Client: A phenylalanine lies on a helix in the site I want to bind, with small alanines and charged side chains nearby. The protein is a bacterial HTH araC/xylS-type domain-containing protein, and my binder is a nanobody.

Target sequence: MRGLVKEIRKDPTGDLSGRILALRADTSERMCSHSFHKEAGITPAQFVEATRIARAKMLLETSDWSLARIAARVGFGRLHALRRVFQKRLRIALGLYRDRFGGK

Starting nanobody: QVQLQESGGGLVQAGGSLRLSCAASGTISGFDLVGWYRQAPGKERELVAGILFGVYPTYADSVKSRFTISRDNAKNTVYLQMNSLKPEDTAVYYCAAMRLLSSGSGYWGQGTQVTVSS

The predicted pose of the binder on its target:
């Protein structure tokens, strides 16, 4: 499980469903979910989503990349998916975040 | 090494509010999750609210919409605003900084008692 967390942080792109995460950790989906829940009270999906958002935030603050390029790079694929999760979790529109905290 | 110091606990009537503070001495940027856990008598310690990677807030279902976690980077402090408190929120609240899925890599405060009377 420890190596899996580092791998996801390093490369959060691709299919990171619970089934795929369990396969990469050489364990069952139930055991993978249990480990995240036991250690921190979160799900593997929450961890992956948080990782993708964290990298998106960094790119918004430190690059001039288009929003679509950022969405693809961090593993949301399409921009609307990044917008939806960003607004849902951080409660600020993606473009407003760029305007307020970007370009520094 | 990081030291965590909680404050803001106490006795409050149901429906009331409290704000918990967790002042950190040292950098917490190297931790995956920084936030609040609680343990009520006879229950297991559970996550209340946390900030993953300094950006992604997560909440236990039982406290969603009532509690808000926030961070003041300049003060190196994490806050838990607790509104609409219920007797079942009574617990010792612990600030924690954790590396996920790492053998024993976490720091905990001493805990602060929150008691909600009916």
């Amino acid at each position: 499980m420890r190596g899996l967390v580092k791998e996801i942080r390093k490369d959060p792109t691709g299919d990171l469903s619970g089934r795929i995460l369990a396969l990469r950790a050489d364990t069952s989906e139930r055991m993978c979910s249990h480990s995240f829940h036991k250690e921190a009270g979160i799900t593997p999906a929450q961890f992956v989503e948080a990782t993708r958002i964290a990298r998106a935030k960094m790119l918004l603050e430190t690059s001039d990349w288009s929003l679509a390029r950022i969405a693809a790079r961090v593993g949301f694929g399409r921009l609307h998916a990044l917008r939806r999760v960003f607004q849902k979790r951080l409660r600020i529109a993606l473009g407003l975040y760029r305007d307020r905290f970007g370009g520094k | 090494q990081v030291q965590l110091q909680e404050s803001g606990g106490g006795l409050v009537q149901a429906g009331g509010s409290l704000r918990l503070s967790c002042a950190a001495s040292g950098t917490i940027s190297g931790f995956d999750l920084v936030g609040w856990y609680r343990q009520a008598p006879g229950k297991e310690r559970e996550l209340v609210a946390g900030i993953l990677f300094g950006v992604y807030p997560t909440y236990a279902d039982s406290v969603k919409s009532r509690f808000t976690i926030s961070r003041d980077n300049a003060k190196n402090t994490v806050y838990l605003q607790m509104n609409s408190l219920k007797p079942e929120d009574t617990a010792v609240y612990y600030c924690a900084a954790m590396r996920l899925l790492s053998s024993g890599s976490g720091y905990w405060g001493q805990g602060t008692q929150v008691t909600v009377s009916s």

Consultant: That phenylalanine is target F47, counting sequentially along each chain, without antibody numbering. Initially, binder F53 in CDR2 touches it, as does L100 in CDR3. Every structure and outcome here is computed, not measured. Each variant is compared with the template, the best design so far.

Client: What do L33A in CDR1 and Y56G in CDR2 do?

Consultant: Predicted affinity is much lower, and no reliable complex emerges. Binder L33 only grazes target A40, but Y56 hydrogen-bonds to target E49 and R89 and rests against A50 and I53. Losing that side chain is the likelier cause.

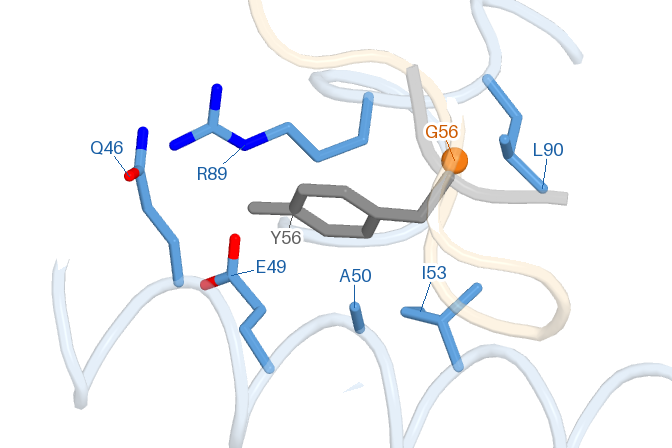
Y56G laid onto the earlier pose near target E49 and R89, with the old side chain gray, the new orange and target residues blue. Each close-up shows one of several predicted models, with close polar atoms joined by dashes; the text counts only contacts that most of the models share.

Client: And Y56H with S103D in CDR3?

Consultant: Predicted binding is sharply reduced, and the pose is uncertain. Histidine may be too short to bridge target E49 and R89. Binder S103 only brushes target R2, though the aspartate could still contribute.

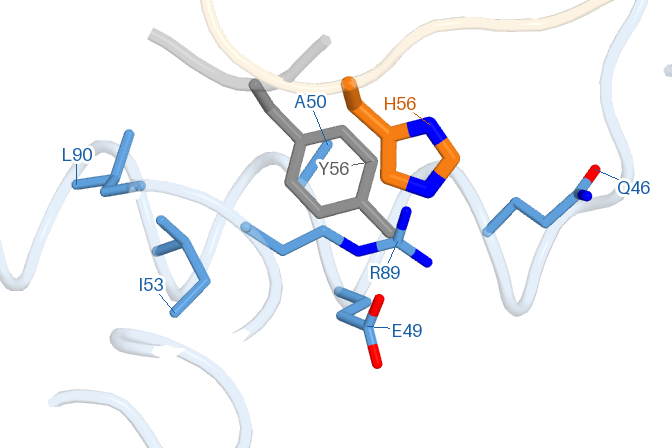
Y56H beside target E49, A50 and R89.

Client: What about F53V with Y56F?

Consultant: Predicted binding is essentially unchanged. Binder V53 keeps target R9, F47 and A50 but loses T51 and A54. Without the hydroxyl, F56 forms no hydrogen bonds, yet still lies against target E49, A50 and R89, suggesting the ring itself is useful. The template stays.

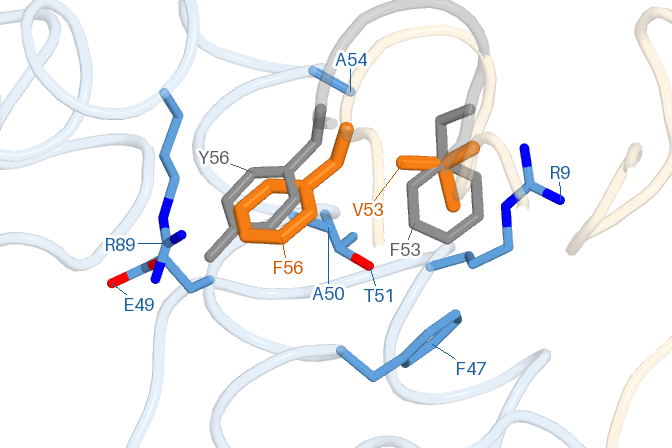
F53V and Y56F with target F47, E49, A50 and R89.

Client: T58L in CDR2 with L100I?

Consultant: Predicted affinity is higher, making this the template. Binder position 58 trades a hydrogen bond to target Q46 for nonpolar contact with I42 and Q46. Binder I100 keeps target F47 and exchanges A40 for F36 and I42. Both edits plausibly fit this hydrophobic patch better, and both carry forward.

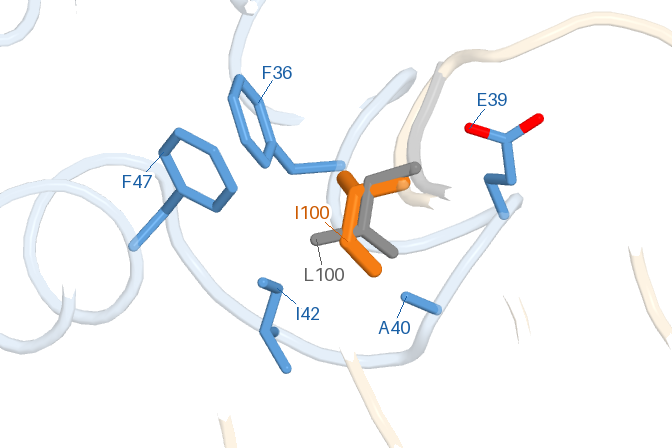
L100I among target F36, A40, I42 and F47.

Client: How does Y56L fare with R99E in CDR3?

Consultant: Predicted binding is greatly reduced. Binder L56 touches target A50 and R89 but loses E49, I53 and the hydrogen bonds, so hydrophobicity alone seems insufficient. Binder R99 only skimmed target E39, and the glutamate finds no lasting partner.

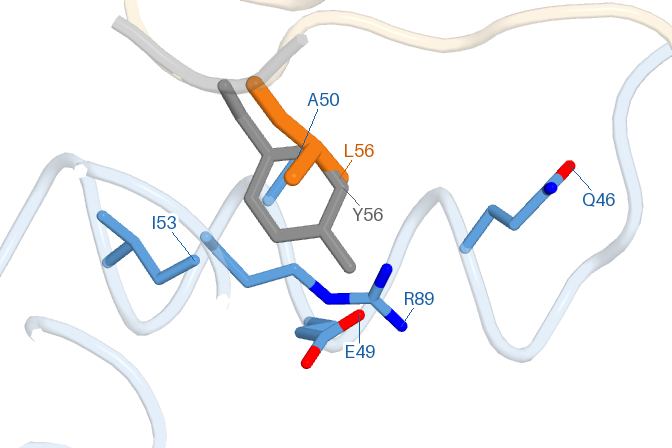
Y56L near target E49, A50 and R89.

Client: Y56R together with I100S?

Consultant: Predicted affinity is far lower, with no dependable pose. Arginine would bring positive charge near target R89, while serine removes the bulk that met target F36, I42 and F47. Either could be responsible.

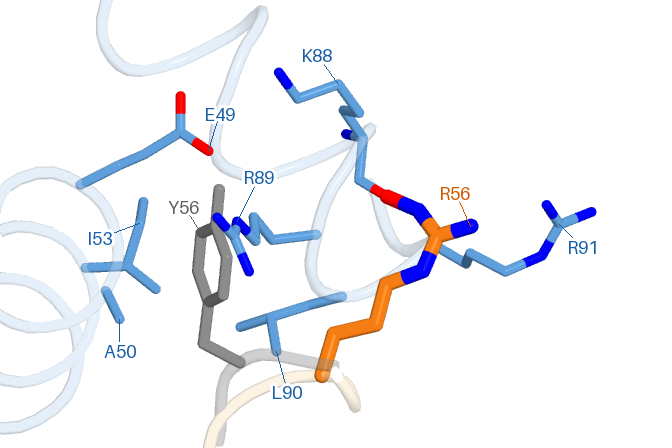
Y56R near target E49, K88 and R89.

Client: Suppose D32Q in CDR1 accompanies F53S.

Consultant: Predicted binding is reduced. Neutral Q32 gives up the binder's salt bridge to target R9 and touches F47 instead. Serine retains only target A50 from the phenylalanine's footprint. Binder L52 picks up target Q46 and F47, apparently without making up the difference.

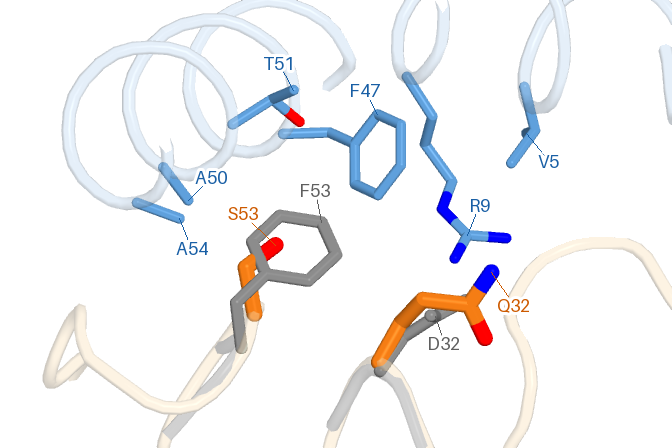
D32Q and F53S with target R9, F47 and A50.

Client: And D32N with I100G?

Consultant: Much lower predicted affinity. Neither new residue holds a steady contact, so the salt bridge to target R9 and the packing against F36, I42 and F47 vanish together. Binder L101 also slips from target M1 and E39, suggesting a loosened CDR3.

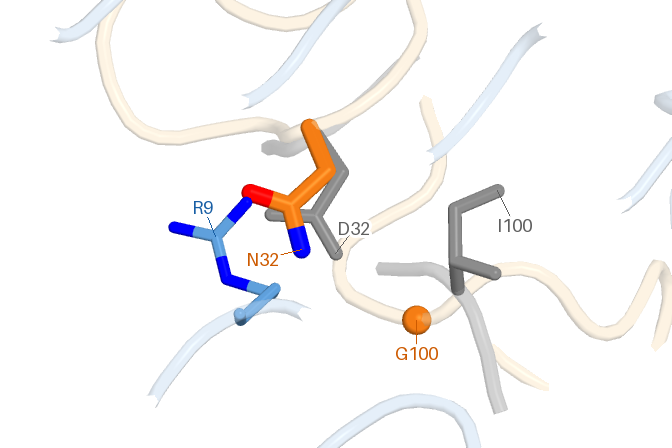
D32N and I100G with target R9, the old binder laid onto the new pose.

Client: What happens with I100L and G104P, both in CDR3?

Consultant: Predicted affinity is lower. Leucine keeps target I42 and F47 but swaps F36 for A40. Binder position 104 has no steady target contact either way. Isoleucine may fit better, or proline may constrain the loop awkwardly.

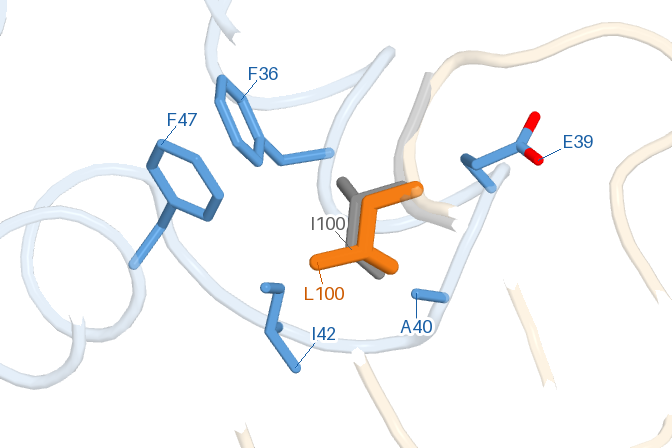
I100L among target F36, A40, I42 and F47.

Client: I100F with S102G?

Consultant: This pair leaves predicted binding strongly reduced. The ring meets target A40, I42 and F47 but misses F36, and glycine drops the serine's faint contacts with target R2 and E39. Binder Y37 and M98 lose packing against target A40, hinting that the bulkier residue displaces its neighbors.

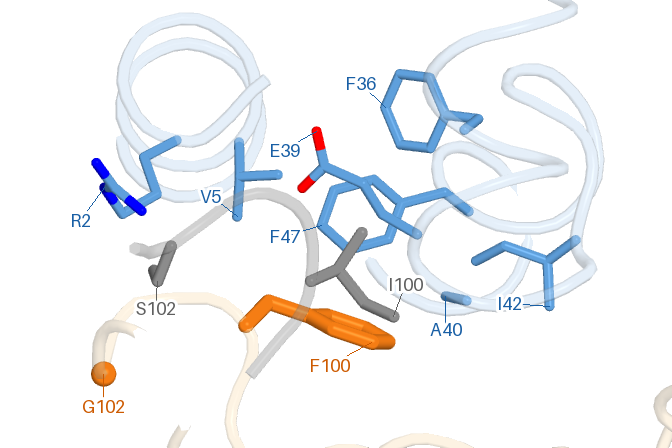
I100F and S102G with target R2, F36, A40 and F47.

Client: How about F53N and L58V?

Consultant: Predicted binding stays about level, so the template stands. Asparagine replaces the ring's packing with a hydrogen bond to target T51, and valine keeps target Q46 but loses I42. Binder D32 and L52 now touch target F47, perhaps compensating.

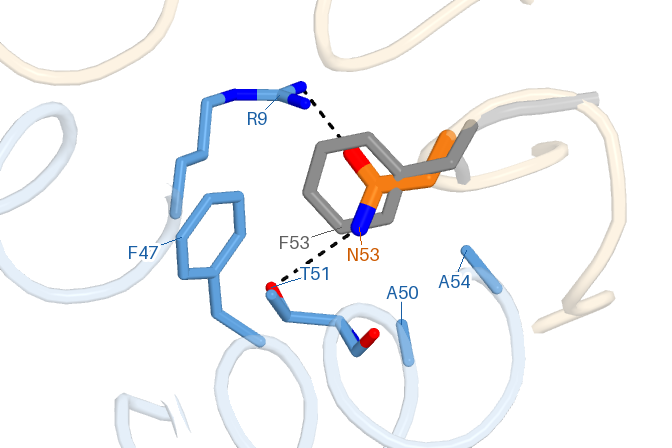
F53N beside target F47, A50 and T51.

Client: What does F53V with Y56F do on this template?

Consultant: Here predicted binding is reduced. Binder V53 again loses target T51 and A54, and F56 again lacks the hydrogen bonds to target E49 and R89. The contacts don't explain why the same pair made no difference earlier.

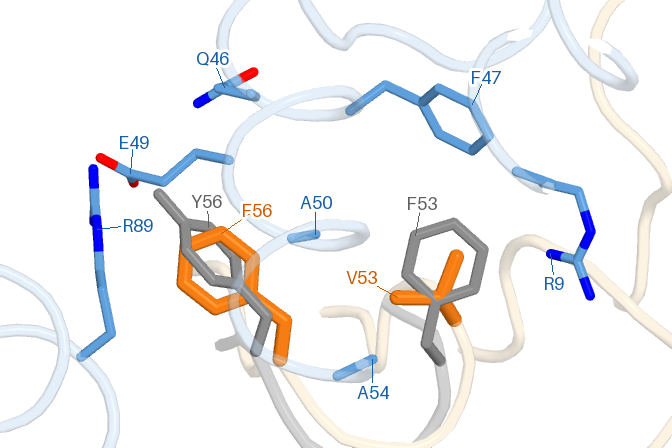
F53V and Y56F near target F47, E49, A50 and R89.

Client: V55T in CDR2 with S103G?

Consultant: Predicted binding is practically unchanged, and neither edit is kept. Threonine stays against target K57 and trades A54 for L90. Glycine loses the serine's hydrogen bond to target R2. Both positions seem to tolerate these modest changes.

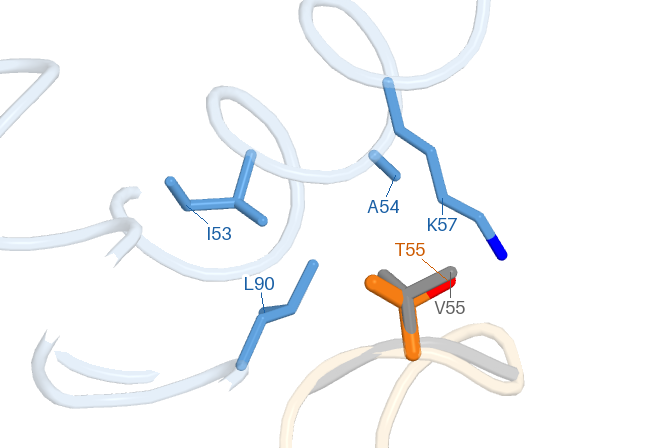
V55T with target A54, K57 and L90.

Client: And F53V with L101F in CDR3?

Consultant: Predicted binding is improved, and both enter the template. Binder F101 retains leucine's contacts with target M1, V5, S35, F36 and E39, and adds R2 through packing and a backbone hydrogen bond. Binder V53 covers less, keeping target F47 and A50, while L52 gains target Q46 and F47. The larger ring at 101 plausibly fills its surface better, though its effect isn't isolated.

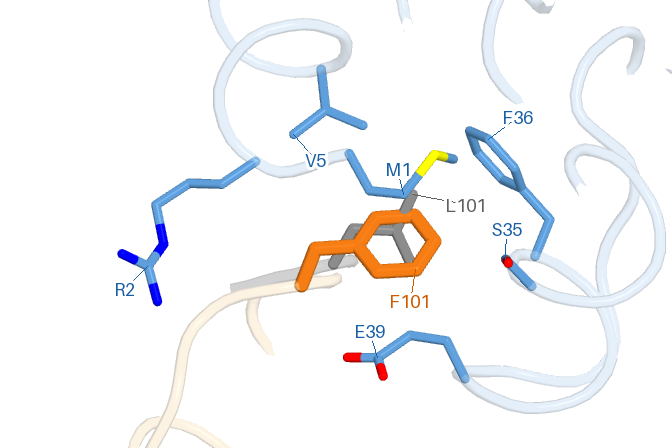
L101F among target M1, R2, V5, F36 and E39.

Client: L52Y in CDR2 with R99Y?

Consultant: Predicted affinity is higher, giving a new template with both. Binder Y52 leaves target Q46, F47 and A50, keeps I42, and hydrogen-bonds to the backbone of A40, which framework Y37 releases. Binder R99 sat near target R9, like charge against like, whereas Y99 rests against target R2. Binder D32 gains a salt bridge to that same R2. Relieved repulsion and the new bonds may both help.

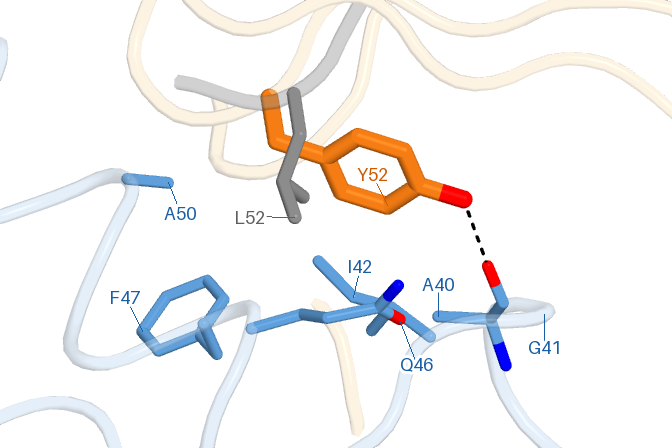
L52Y near target A40, G41 and I42.

Client: What of G30I in CDR1 with Y99I?

Consultant: No real change in predicted binding, so the template remains. Binder position 30 loses its backbone hydrogen bond to target R9, while I99 still contacts target R2. A ring at 99 appears optional.

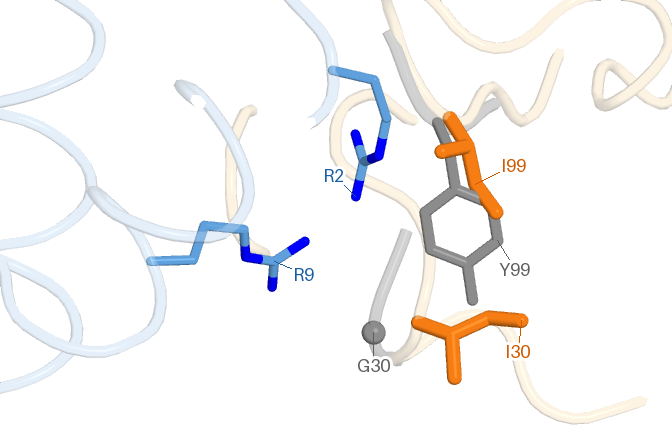
G30I and Y99I with target R2 and R9.

Client: L33F with I100Y?

Consultant: Predicted affinity is substantially lower, and the complex cannot be placed with confidence. In the template, binder L33 and I100 both touch target A40, with I100 also against target V5, F36, E39 and F47. Aromatic rings may overcrowd that space.

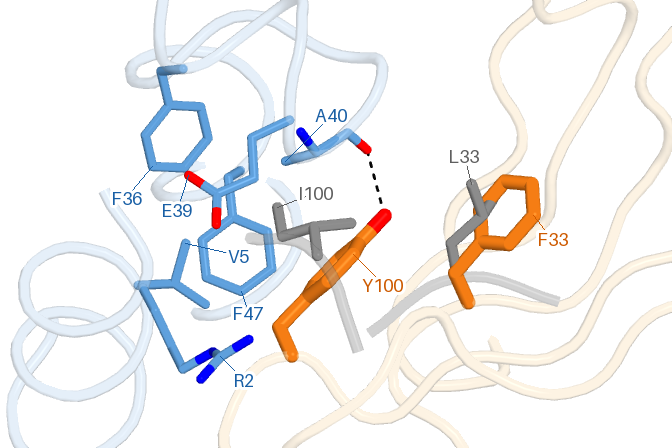
L33F and I100Y near target F36, A40 and F47.

Client: V53T with L58W?

Consultant: Predicted binding is markedly reduced. Threonine keeps target F47 and A50, even hydrogen-bonding to the A50 backbone. Tryptophan keeps target I42 but loses Q46. Elsewhere, binder D32, Y99 and I100 lose interactions with target R2, so the large ring may shift the whole nanobody.

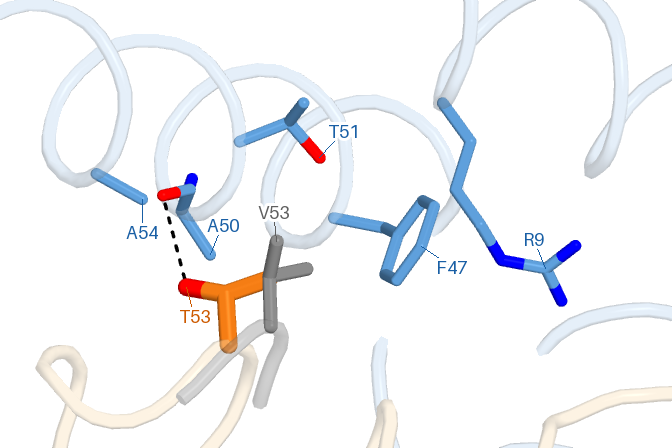
V53T beside target F47 and A50.

Client: And Y52F with I100T?

Consultant: Predicted affinity is far lower, without a trustworthy pose. Phenylalanine lacks the hydroxyl to bond with the target A40 backbone, and threonine puts a smaller, polar group against target F36 and F47. Since leucine served at 52 earlier, I suspect the threonine more.

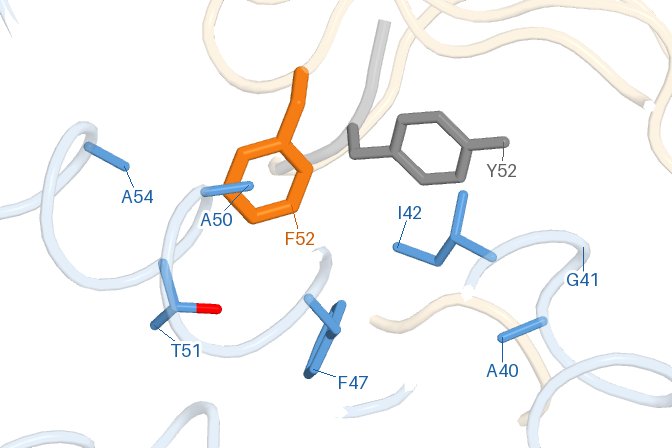
Y52F near target A40, I42 and F47.

Client: Which design is best overall?

Consultant: The one carrying L52Y, F53V, T58L, R99Y, L100I and L101F. Its predicted affinity is much higher than the starting nanobody's, and its modelled interface is confident.

Final nanobody: QVQLQESGGGLVQAGGSLRLSCAASGTISGFDLVGWYRQAPGKERELVAGIYVGVYPLYADSVKSRFTISRDNAKNTVYLQMNSLKPEDTAVYYCAAMYIFSSGSGYWGQGTQVTVSS

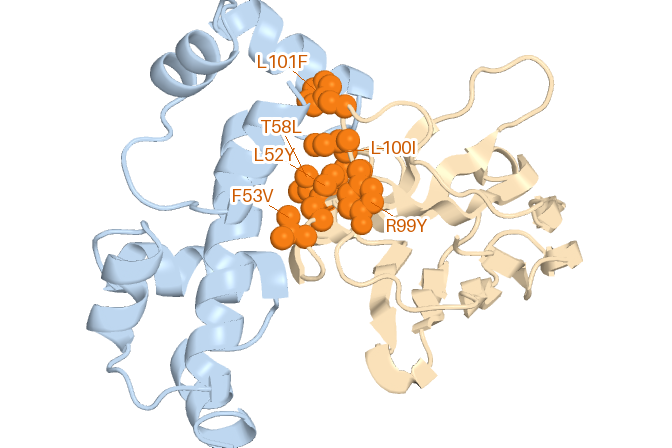
The final complex, target pale blue and binder pale orange, with side chains that differ from the start as orange spheres.

Client: So what does this target want from a binder?

Consultant: Edits came in pairs, so individual roles are inferred. The predictions favor a medium-sized aliphatic residue, preferably isoleucine, at binder position 100 against target F36 and F47, and phenylalanine at 101 across target M1, R2, V5 and F36. They favor tyrosine at 56, bridging target E49 and R89, tyrosine at 52 for the target A40 backbone, and leucine at 58 beside target I42 and Q46. Target R2 and R9 seem to suit aspartate at binder 32 and an uncharged residue at 99. Binder positions 30, 53 and 55 look more forgiving.

The predictions argue against tiny, polar or aromatic residues at 100, replacing the tyrosine at 56, tryptophan at 58, and removing the negative charge at 32.